# Editing a minibinder against a thioredoxin family protein

The target is a thioredoxin family protein from an unclassified Methyloversatilis.

Target sequence: MAKEWTVFVLCAEWCGVCRAFQPACQSFVQANPEVGLYWIDIEDEADRLGSLEVETFPTIAIARGADPVFFGPMKPDMRQIESLMNARQDKAWCSEEGGQWVRALMEAFTRSDDGKC

Starting binder: SIHTKKLTAAQVKAIFKRELGKKYTVDERELDMLLVKYDTAGDGKLTWEDIKKIVQHYNDKYHNLKIMRAIFKSARAALRAQ

Computed backbone of the complex, before any changes:
Amino acid sequence: MAKEWTVFVLCAEWCGVCRAFQPACQSFVQANPEVGLYWIDIEDEADRLGSLEVETFPTIAIARGADPVFFGPMKPDMRQIESLMNARQDKAWCSEEGGQWVRALMEAFTRSDDGKC
Amino acid sequence: SIHTKKLTAAQVKAIFKRELGKKYTVDERELDMLLVKYDTAGDGKLTWEDIKKIVQHYNDKYHNLKIMRAIFKSARAALRAQ
Repeated sequence: MAKEWTVFVLCAEWCGVCRAFQPACQSFVQANPEVGLYWIDIEDEADRLGSLEVETFPTIAIARGADPVFFGPMKPDMRQIESLMNARQDKAWCSEEGGQWVRALMEAFTRSDDGKC
Repeated sequence: SIHTKKLTAAQVKAIFKRELGKKYTVDERELDMLLVKYDTAGDGKLTWEDIKKIVQHYNDKYHNLKIMRAIFKSARAALRAQ
């Protein structure tokens, strides 16, 4: 079943910032059943990510329904993600290229449970 | 799949020496000790998960995401070539 919100957290297990952020992501999902959150280890999922390059951790992608909302680096803080989800969404907060990455992530991961928190 | 294959310690050592050596002096004794430490099966080979632990060590030391990502690209290529 499609969720109203989908959040991709692009991270890596070998990065301390990522490991420290993961409990907050898990708590957020428990508190927000309308959100599908996917924790993606970019080293494990490289084939499914294709040519997507991640230069900083965490990198966040957000969709509402099928529509890209955000793509980019972010502080490891769920309050920033909550703020984006609560803001009025007439336009995406990402470039056209970022929006295409959000769509690619949706296609690659939301047809299965791989990476889902 | 890369998750079911292993690299020899020699292959892993060569990858780490090359990528770390781009910016750092590589302490080969330290690297040899890590290769033994994480070879939990004792077969002279390292899994994808073992490589992650070695990368974690060096990232905690150097905080250089580009080099760590390059190590994984090289390791993935080596596993696929099997």

All structures and outcomes here come from computational predictions of the interface, not from measurements.

## 1. Asn59→Met/Arg69→His

Binder Asn59, on helix 3, rests against target Trp14. Binder Arg69, on helix 4, touches the target's Trp14 and Ile42, forms salt bridges with Glu43 and Glu53, and hydrogen-bonds to the Val54 backbone.

The pair is predicted to be tolerated, with no gain, so the starting design stays. Met59 reaches target Trp14 and Cys15, and binder Asp60 pairs with target Arg19, but His69 only hydrogen-bonds to target Glu43. Gains and losses may cancel.

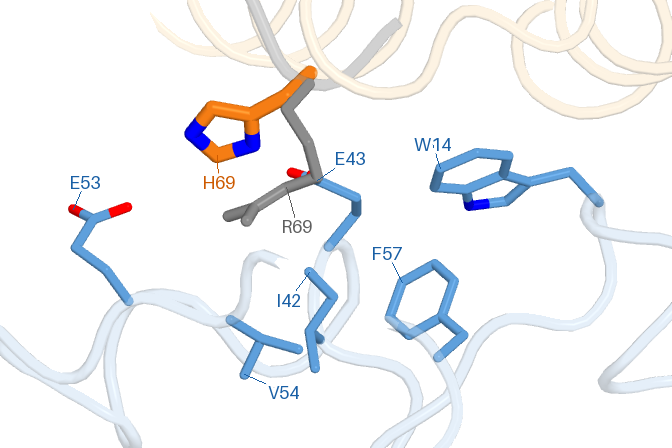
Arg69→His, with the old side chain gray, the new one orange, and target residues including Trp14, Glu43 and Glu53 blue. Here and below, any dashes link polar atoms that lie close in one sampled model; only those that persist from model to model count as bonds in the text.

## 2. Arg69→Lys/Lys73→Arg

Binder Arg69 shares target Glu53 with Lys73, a turn further along helix 4. With the two exchanged, predicted binding is about the same, and neither edit is kept.

Lys69 holds target Glu53 and the Val54 backbone, while Arg73 finds no lasting partner. Retaining a positive charge at 69 may be enough here.

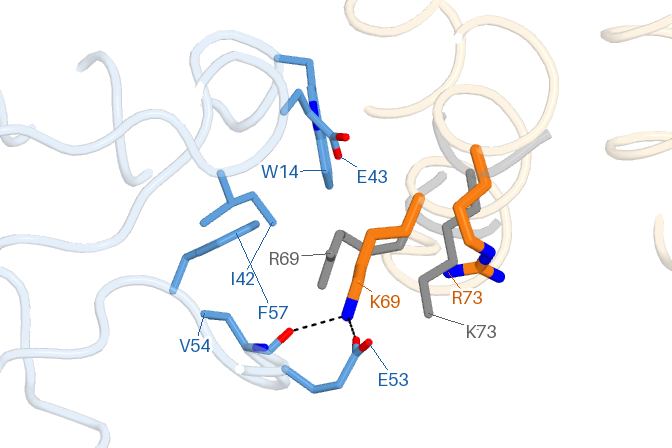
Arg69→Lys/Lys73→Arg beside target Trp14, Glu43, Glu53 and Val54.

## 3. Trp48→Met

On binder helix 3, Trp48 lies against target Glu43 and hydrogen-bonds to target Asp44. The mutant is predicted to bind more weakly and is dropped.

Met48 makes no stable contact, and binder Arg76 loses its bond to the target Glu43 backbone, although binder Asp60 pairs with target Arg19. Methionine has neither a flat ring nor a side-chain hydrogen-bond donor, which probably explains the loss.

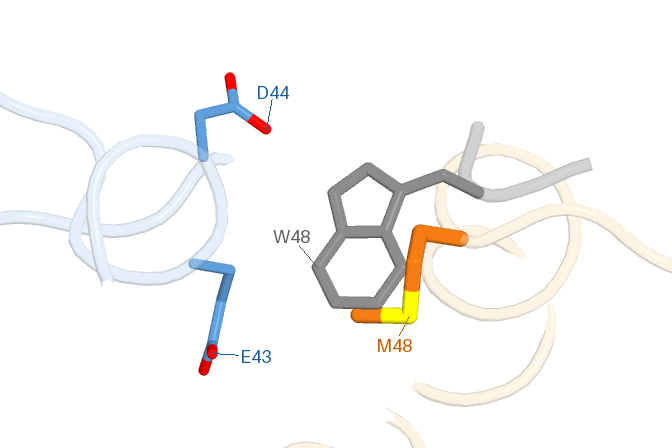
Trp48→Met with target Glu43 and Asp44.

## 4. Arg69→Glu

This edit reverses the charge of the binder residue bridging target Glu43 and Glu53. Predicted binding is far weaker, so arginine stays.

Glu69 loses the arginine's contacts and sits close to target Glu43. Since histidine and lysine are accommodated in the earlier pairs, repulsion between acids is a likelier cause than the missing arginine alone.

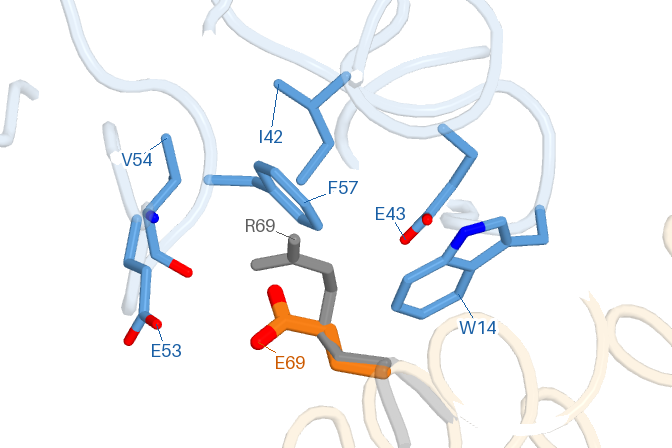
Arg69→Glu among target Trp14, Ile42, Glu43 and Glu53.

## 5. Trp48→His/Gln56→Glu

Binder Trp48 contacts target Glu43 and Asp44. Gln56, also on helix 3, touches target Trp14 and Arg19, hydrogen-bonding to the latter. Predicted binding is essentially unchanged, and the starting design remains.

His48 reproduces the tryptophan's contacts, and Glu56 forms a salt bridge with target Arg19. Binder His3 gains a hydrogen bond to the target backbone as binder Arg76 loses its own. Compared with methionine, this suggests that position 48 suits a ring bearing an NH.

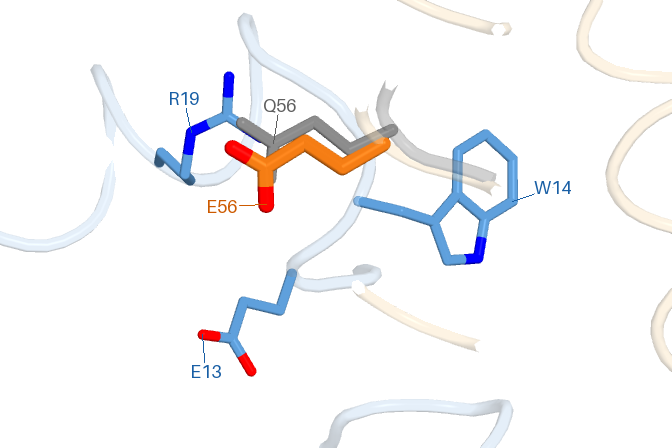
Gln56→Glu near target Glu13, Trp14 and Arg19.

## 6. His3→Phe

His3, in a loop near the binder's N-terminus, leans on target Asp44. The edit is predicted to strengthen binding, and this mutant becomes the best design so far.

Phe3 touches the same residue, so the contacts do not explain the gain. A larger, less polar ring may simply fit better.

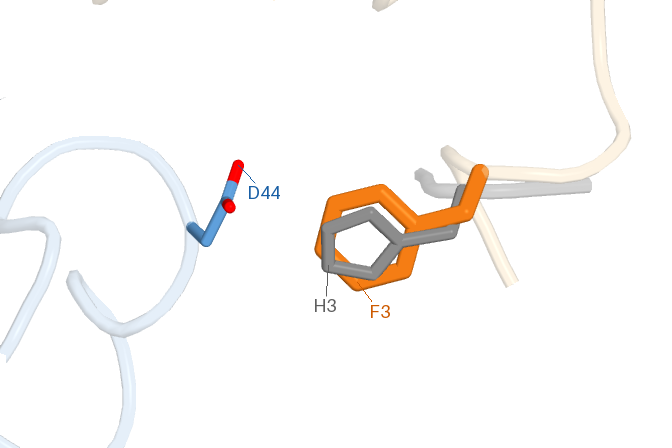
His3→Phe next to target Asp44.

## 7. Val55→Ile/Arg76→Met

Val55, on binder helix 3, touches target Trp14. Arg76, on helix 4, engages both the carboxylate and backbone of target Glu43 and rests on target Ala46. The pair is predicted to be severely damaging and is discarded.

The binder can no longer be placed reliably, so new contacts are unknown. Crowding at target Trp14 or the lost charge could be responsible.

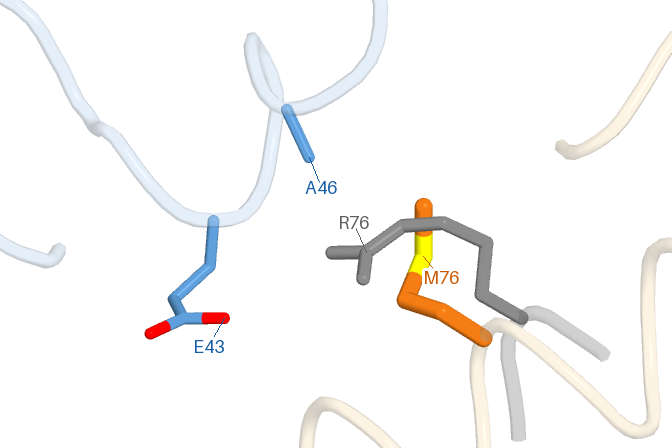
Arg76→Met with target Glu43 and Ala46.

## 8. Phe72→Arg

Phe72, on binder helix 4, sits against target Trp14 and Glu43. This mutant is predicted to bind far more weakly and is not kept.

No dependable binding arrangement emerges. Although arginine could in principle pair with the glutamate, it probably puts a charge where nonpolar packing is needed.

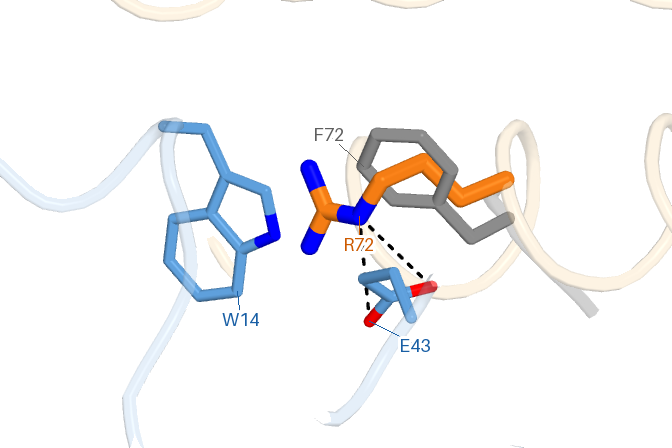
Phe72→Arg beside target Trp14 and Glu43.

## 9. Lys52→His/Asp60→Gln

On binder helix 3, Lys52 forms salt bridges with target Glu13 and Asp44, while Asp60 only grazes target Arg19. The edits are predicted to impair binding and are dropped.

His52 touches target Glu43 and hydrogen-bonds to target Asp44, and Gln60 has no consistent partner. Binder Glu49 is no longer near the target's acids, but the lost salt bridges plausibly outweigh that relief.

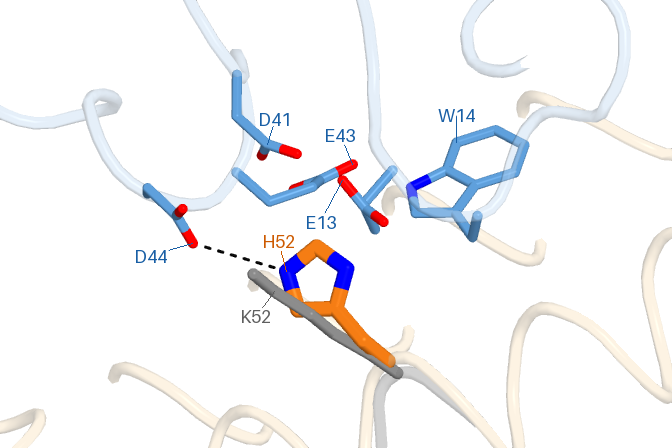
Lys52→His among target Glu13, Asp41, Glu43 and Asp44.

## 10. Arg76→His

Binder Arg76, which contacts target Glu43 and Ala46, now changes alone. Predicted binding is weaker, so the arginine is retained.

His76 trades those contacts for a hydrogen bond to target Asp47. Being shorter and mostly neutral, histidine probably lacks the reach and charge this acidic patch favors.

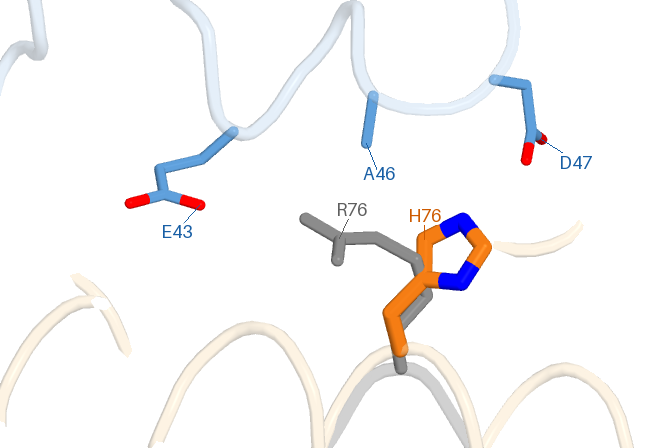
Arg76→His near target Glu43, Ala46 and Asp47.

## 11. Phe3→Tyr/Arg80→Gln

Binder Phe3 touches target Asp44, and Arg80, late in helix 4, forms a salt bridge with target Asp47. Together the edits are predicted to weaken binding, and neither carries forward.

Tyr3 merely brushes target Glu43, Asp44, Ala46 and Asp47, while Gln80 loses the salt bridge. Either looser packing or the missing charge could account for the result.

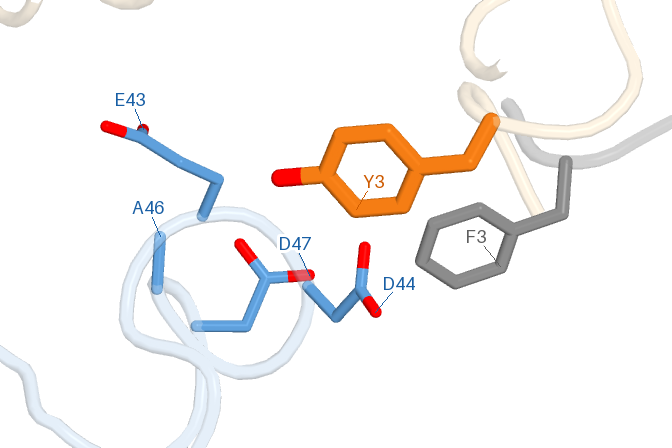
Phe3→Tyr with target Glu43, Asp44, Ala46 and Asp47.

## 12. Asn59→Trp/Arg76→Tyr

Aromatics replace binder Asn59, beside target Trp14, and binder Arg76, beside target Glu43 and Ala46. The mutant is predicted to bind more weakly and is set aside.

Trp59 covers target Trp14 and Cys15. Tyr76 hydrogen-bonds to target Asp47, which loses its salbridge to binder Arg80. Binder Lys52 gains contacts, while Gln56 and Arg69 lose some packing. The resemblance to His76 points to the missing arginine, though Trp59 may contribute.

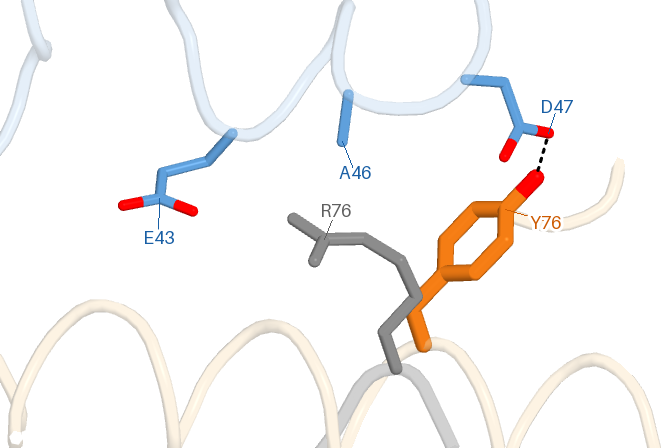
Arg76→Tyr beside target Glu43, Ala46 and Asp47.

## 13. Gln56→Leu/Phe72→Trp

Both binder residues touch target Trp14. Gln56 also hydrogen-bonds to target Arg19, and Phe72 meets target Glu43. The combination is predicted to impair binding greatly and is rejected.

The modelled placement is too uncertain to give contacts. Leucine's side chain cannot hydrogen-bond and tryptophan may be too bulky, but the effects cannot be separated.

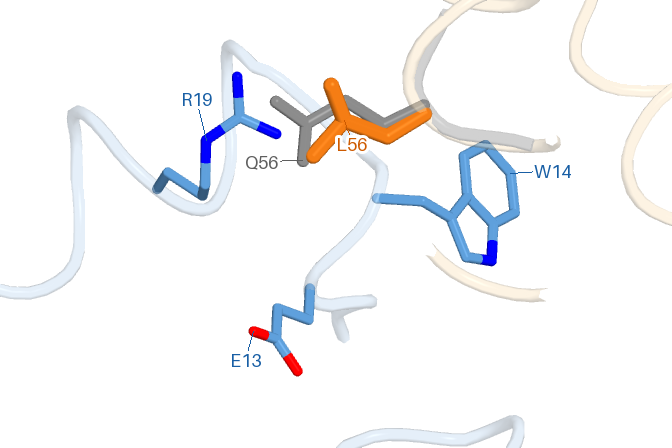
Gln56→Leu with target Glu13, Trp14 and Arg19.

## 14. Asn59→Phe/Leu65→Ile

Binder Asn59 touches target Trp14, while Leu65, on helix 4, contacts target Trp14, Thr56 and Phe57. This mutant is predicted to bind more tightly, and both edits join Phe3 in the best design so far.

Phe59 spans target Trp14 and Cys15, Ile65 keeps target Trp14 and Phe57, and binder Lys52 adds packing against target Glu13. Broader nonpolar coverage around the tryptophan is a plausible reason, though this mutant isolates neither edit.

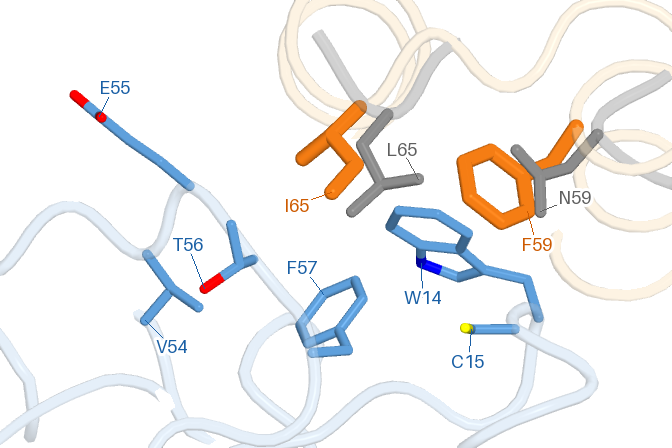
Asn59→Phe/Leu65→Ile among target Trp14, Cys15, Thr56 and Phe57.

## 15. Lys52→Leu/Arg69→Lys

Binder Lys52 now pairs with target Glu13, Asp41 and Asp44. Binder Arg69 pairs with target Glu43 and Glu53 and touches Ile42. Predicted binding is much weaker, and the edits are discarded.

The complex has no trustworthy geometry. Because Lys69 is accommodated in mutant 2, suspicion falls on placing uncharged Leu52 against a cluster of acids.

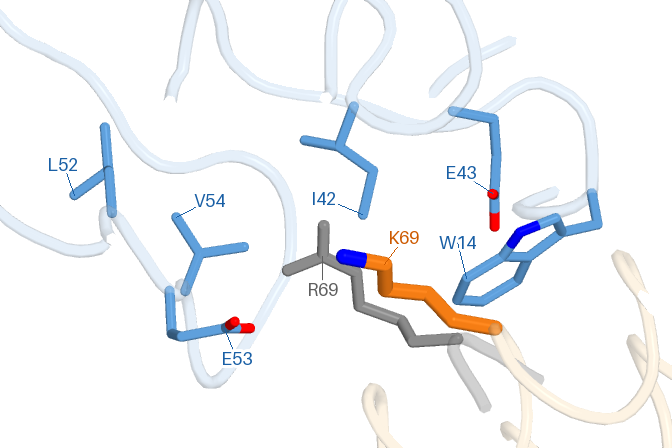
Arg69→Lys near target Trp14, Ile42, Glu43 and Glu53.

## 16. Thr40→Lys/Phe72→Met

Thr40 lies in a binder loop with no persistent target contact, while Phe72 meets target Trp14 and Glu43. The pair is predicted to be advantageous, and both edits are carried forward.

Met72 keeps the same partners, Lys40 has none, and binder Lys52 loses its packing on target Glu13. These contacts do not explain the gain. Flexible methionine might fit better, or the added positive charge might attract the acidic target from a distance.

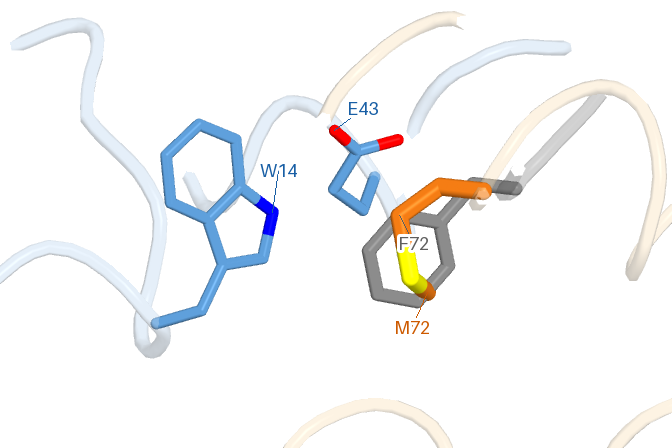
Phe72→Met with target Trp14 and Glu43.

## 17. Ile65→Leu

Binder Ile65, now touching target Trp14, Thr56 and Phe57, reverts to leucine. The edit is predicted to be tolerated without improving binding, so isoleucine stays.

Leu65 contacts target Glu55, Thr56 and Phe57, and binder Arg76 loses its salt bridge to target Glu43. Either isomer seems adequate, suggesting that Phe59 supplies most of the gain in mutant 14.

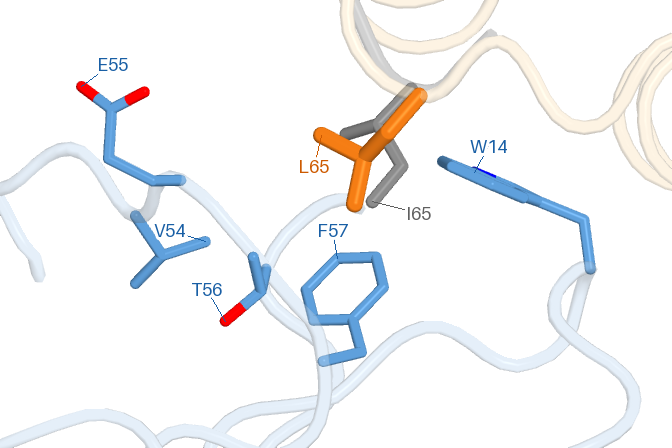
Ile65→Leu beside target Trp14, Glu55, Thr56 and Phe57.

## The final design and what the target wants

The overall best is mutant 16, carrying His3→Phe/Thr40→Lys/Asn59→Phe/Leu65→Ile/Phe72→Met. It is predicted to bind far more tightly than the starting design, with a confidently modelled interface.

Final binder: SIFTKKLTAAQVKAIFKRELGKKYTVDERELDMLLVKYDKAGDGKLTWEDIKKIVQHYFDKYHNIKIMRAIMKSARAALRAQ

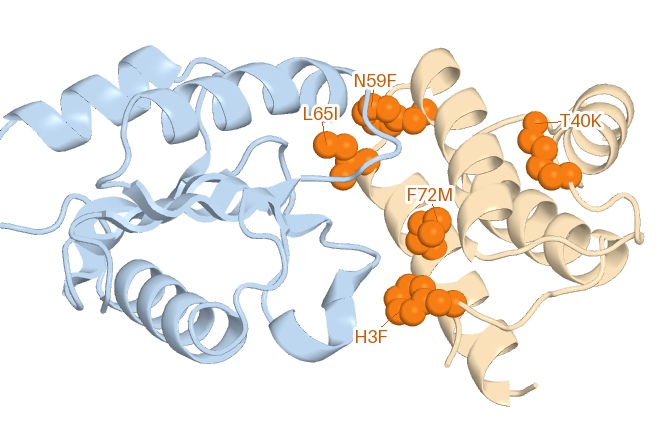
The final complex, with the target pale blue, the binder pale orange, and side chains that differ from the start as orange spheres.

The predictions favor a largely nonpolar enclosure for target Trp14, built from binder Val55, Phe59, Ile65 or Leu65, Met68 and Met72. At its edge, binder Gln56 offers a polar partner to target Arg19.

Along the target's acidic surface, they favor long, positive side chains: binder Lys52 for target Glu13, Asp41 and Asp44, Arg69 for target Glu43 and Glu53, Arg76 for target Glu43, and probably Arg80 for target Asp47. Beside target Asp44, they prefer phenylalanine at binder position 3 and a hydrogen-bonding ring at 48.

Single edits predicted to weaken binding argue against methionine at 48, histidine at 76 and especially glutamate at 69 or arginine at 72. Paired edits warn, less conclusively, against removing the charge at 52 or 80, or combining a nonpolar 56 with a bulkier 72.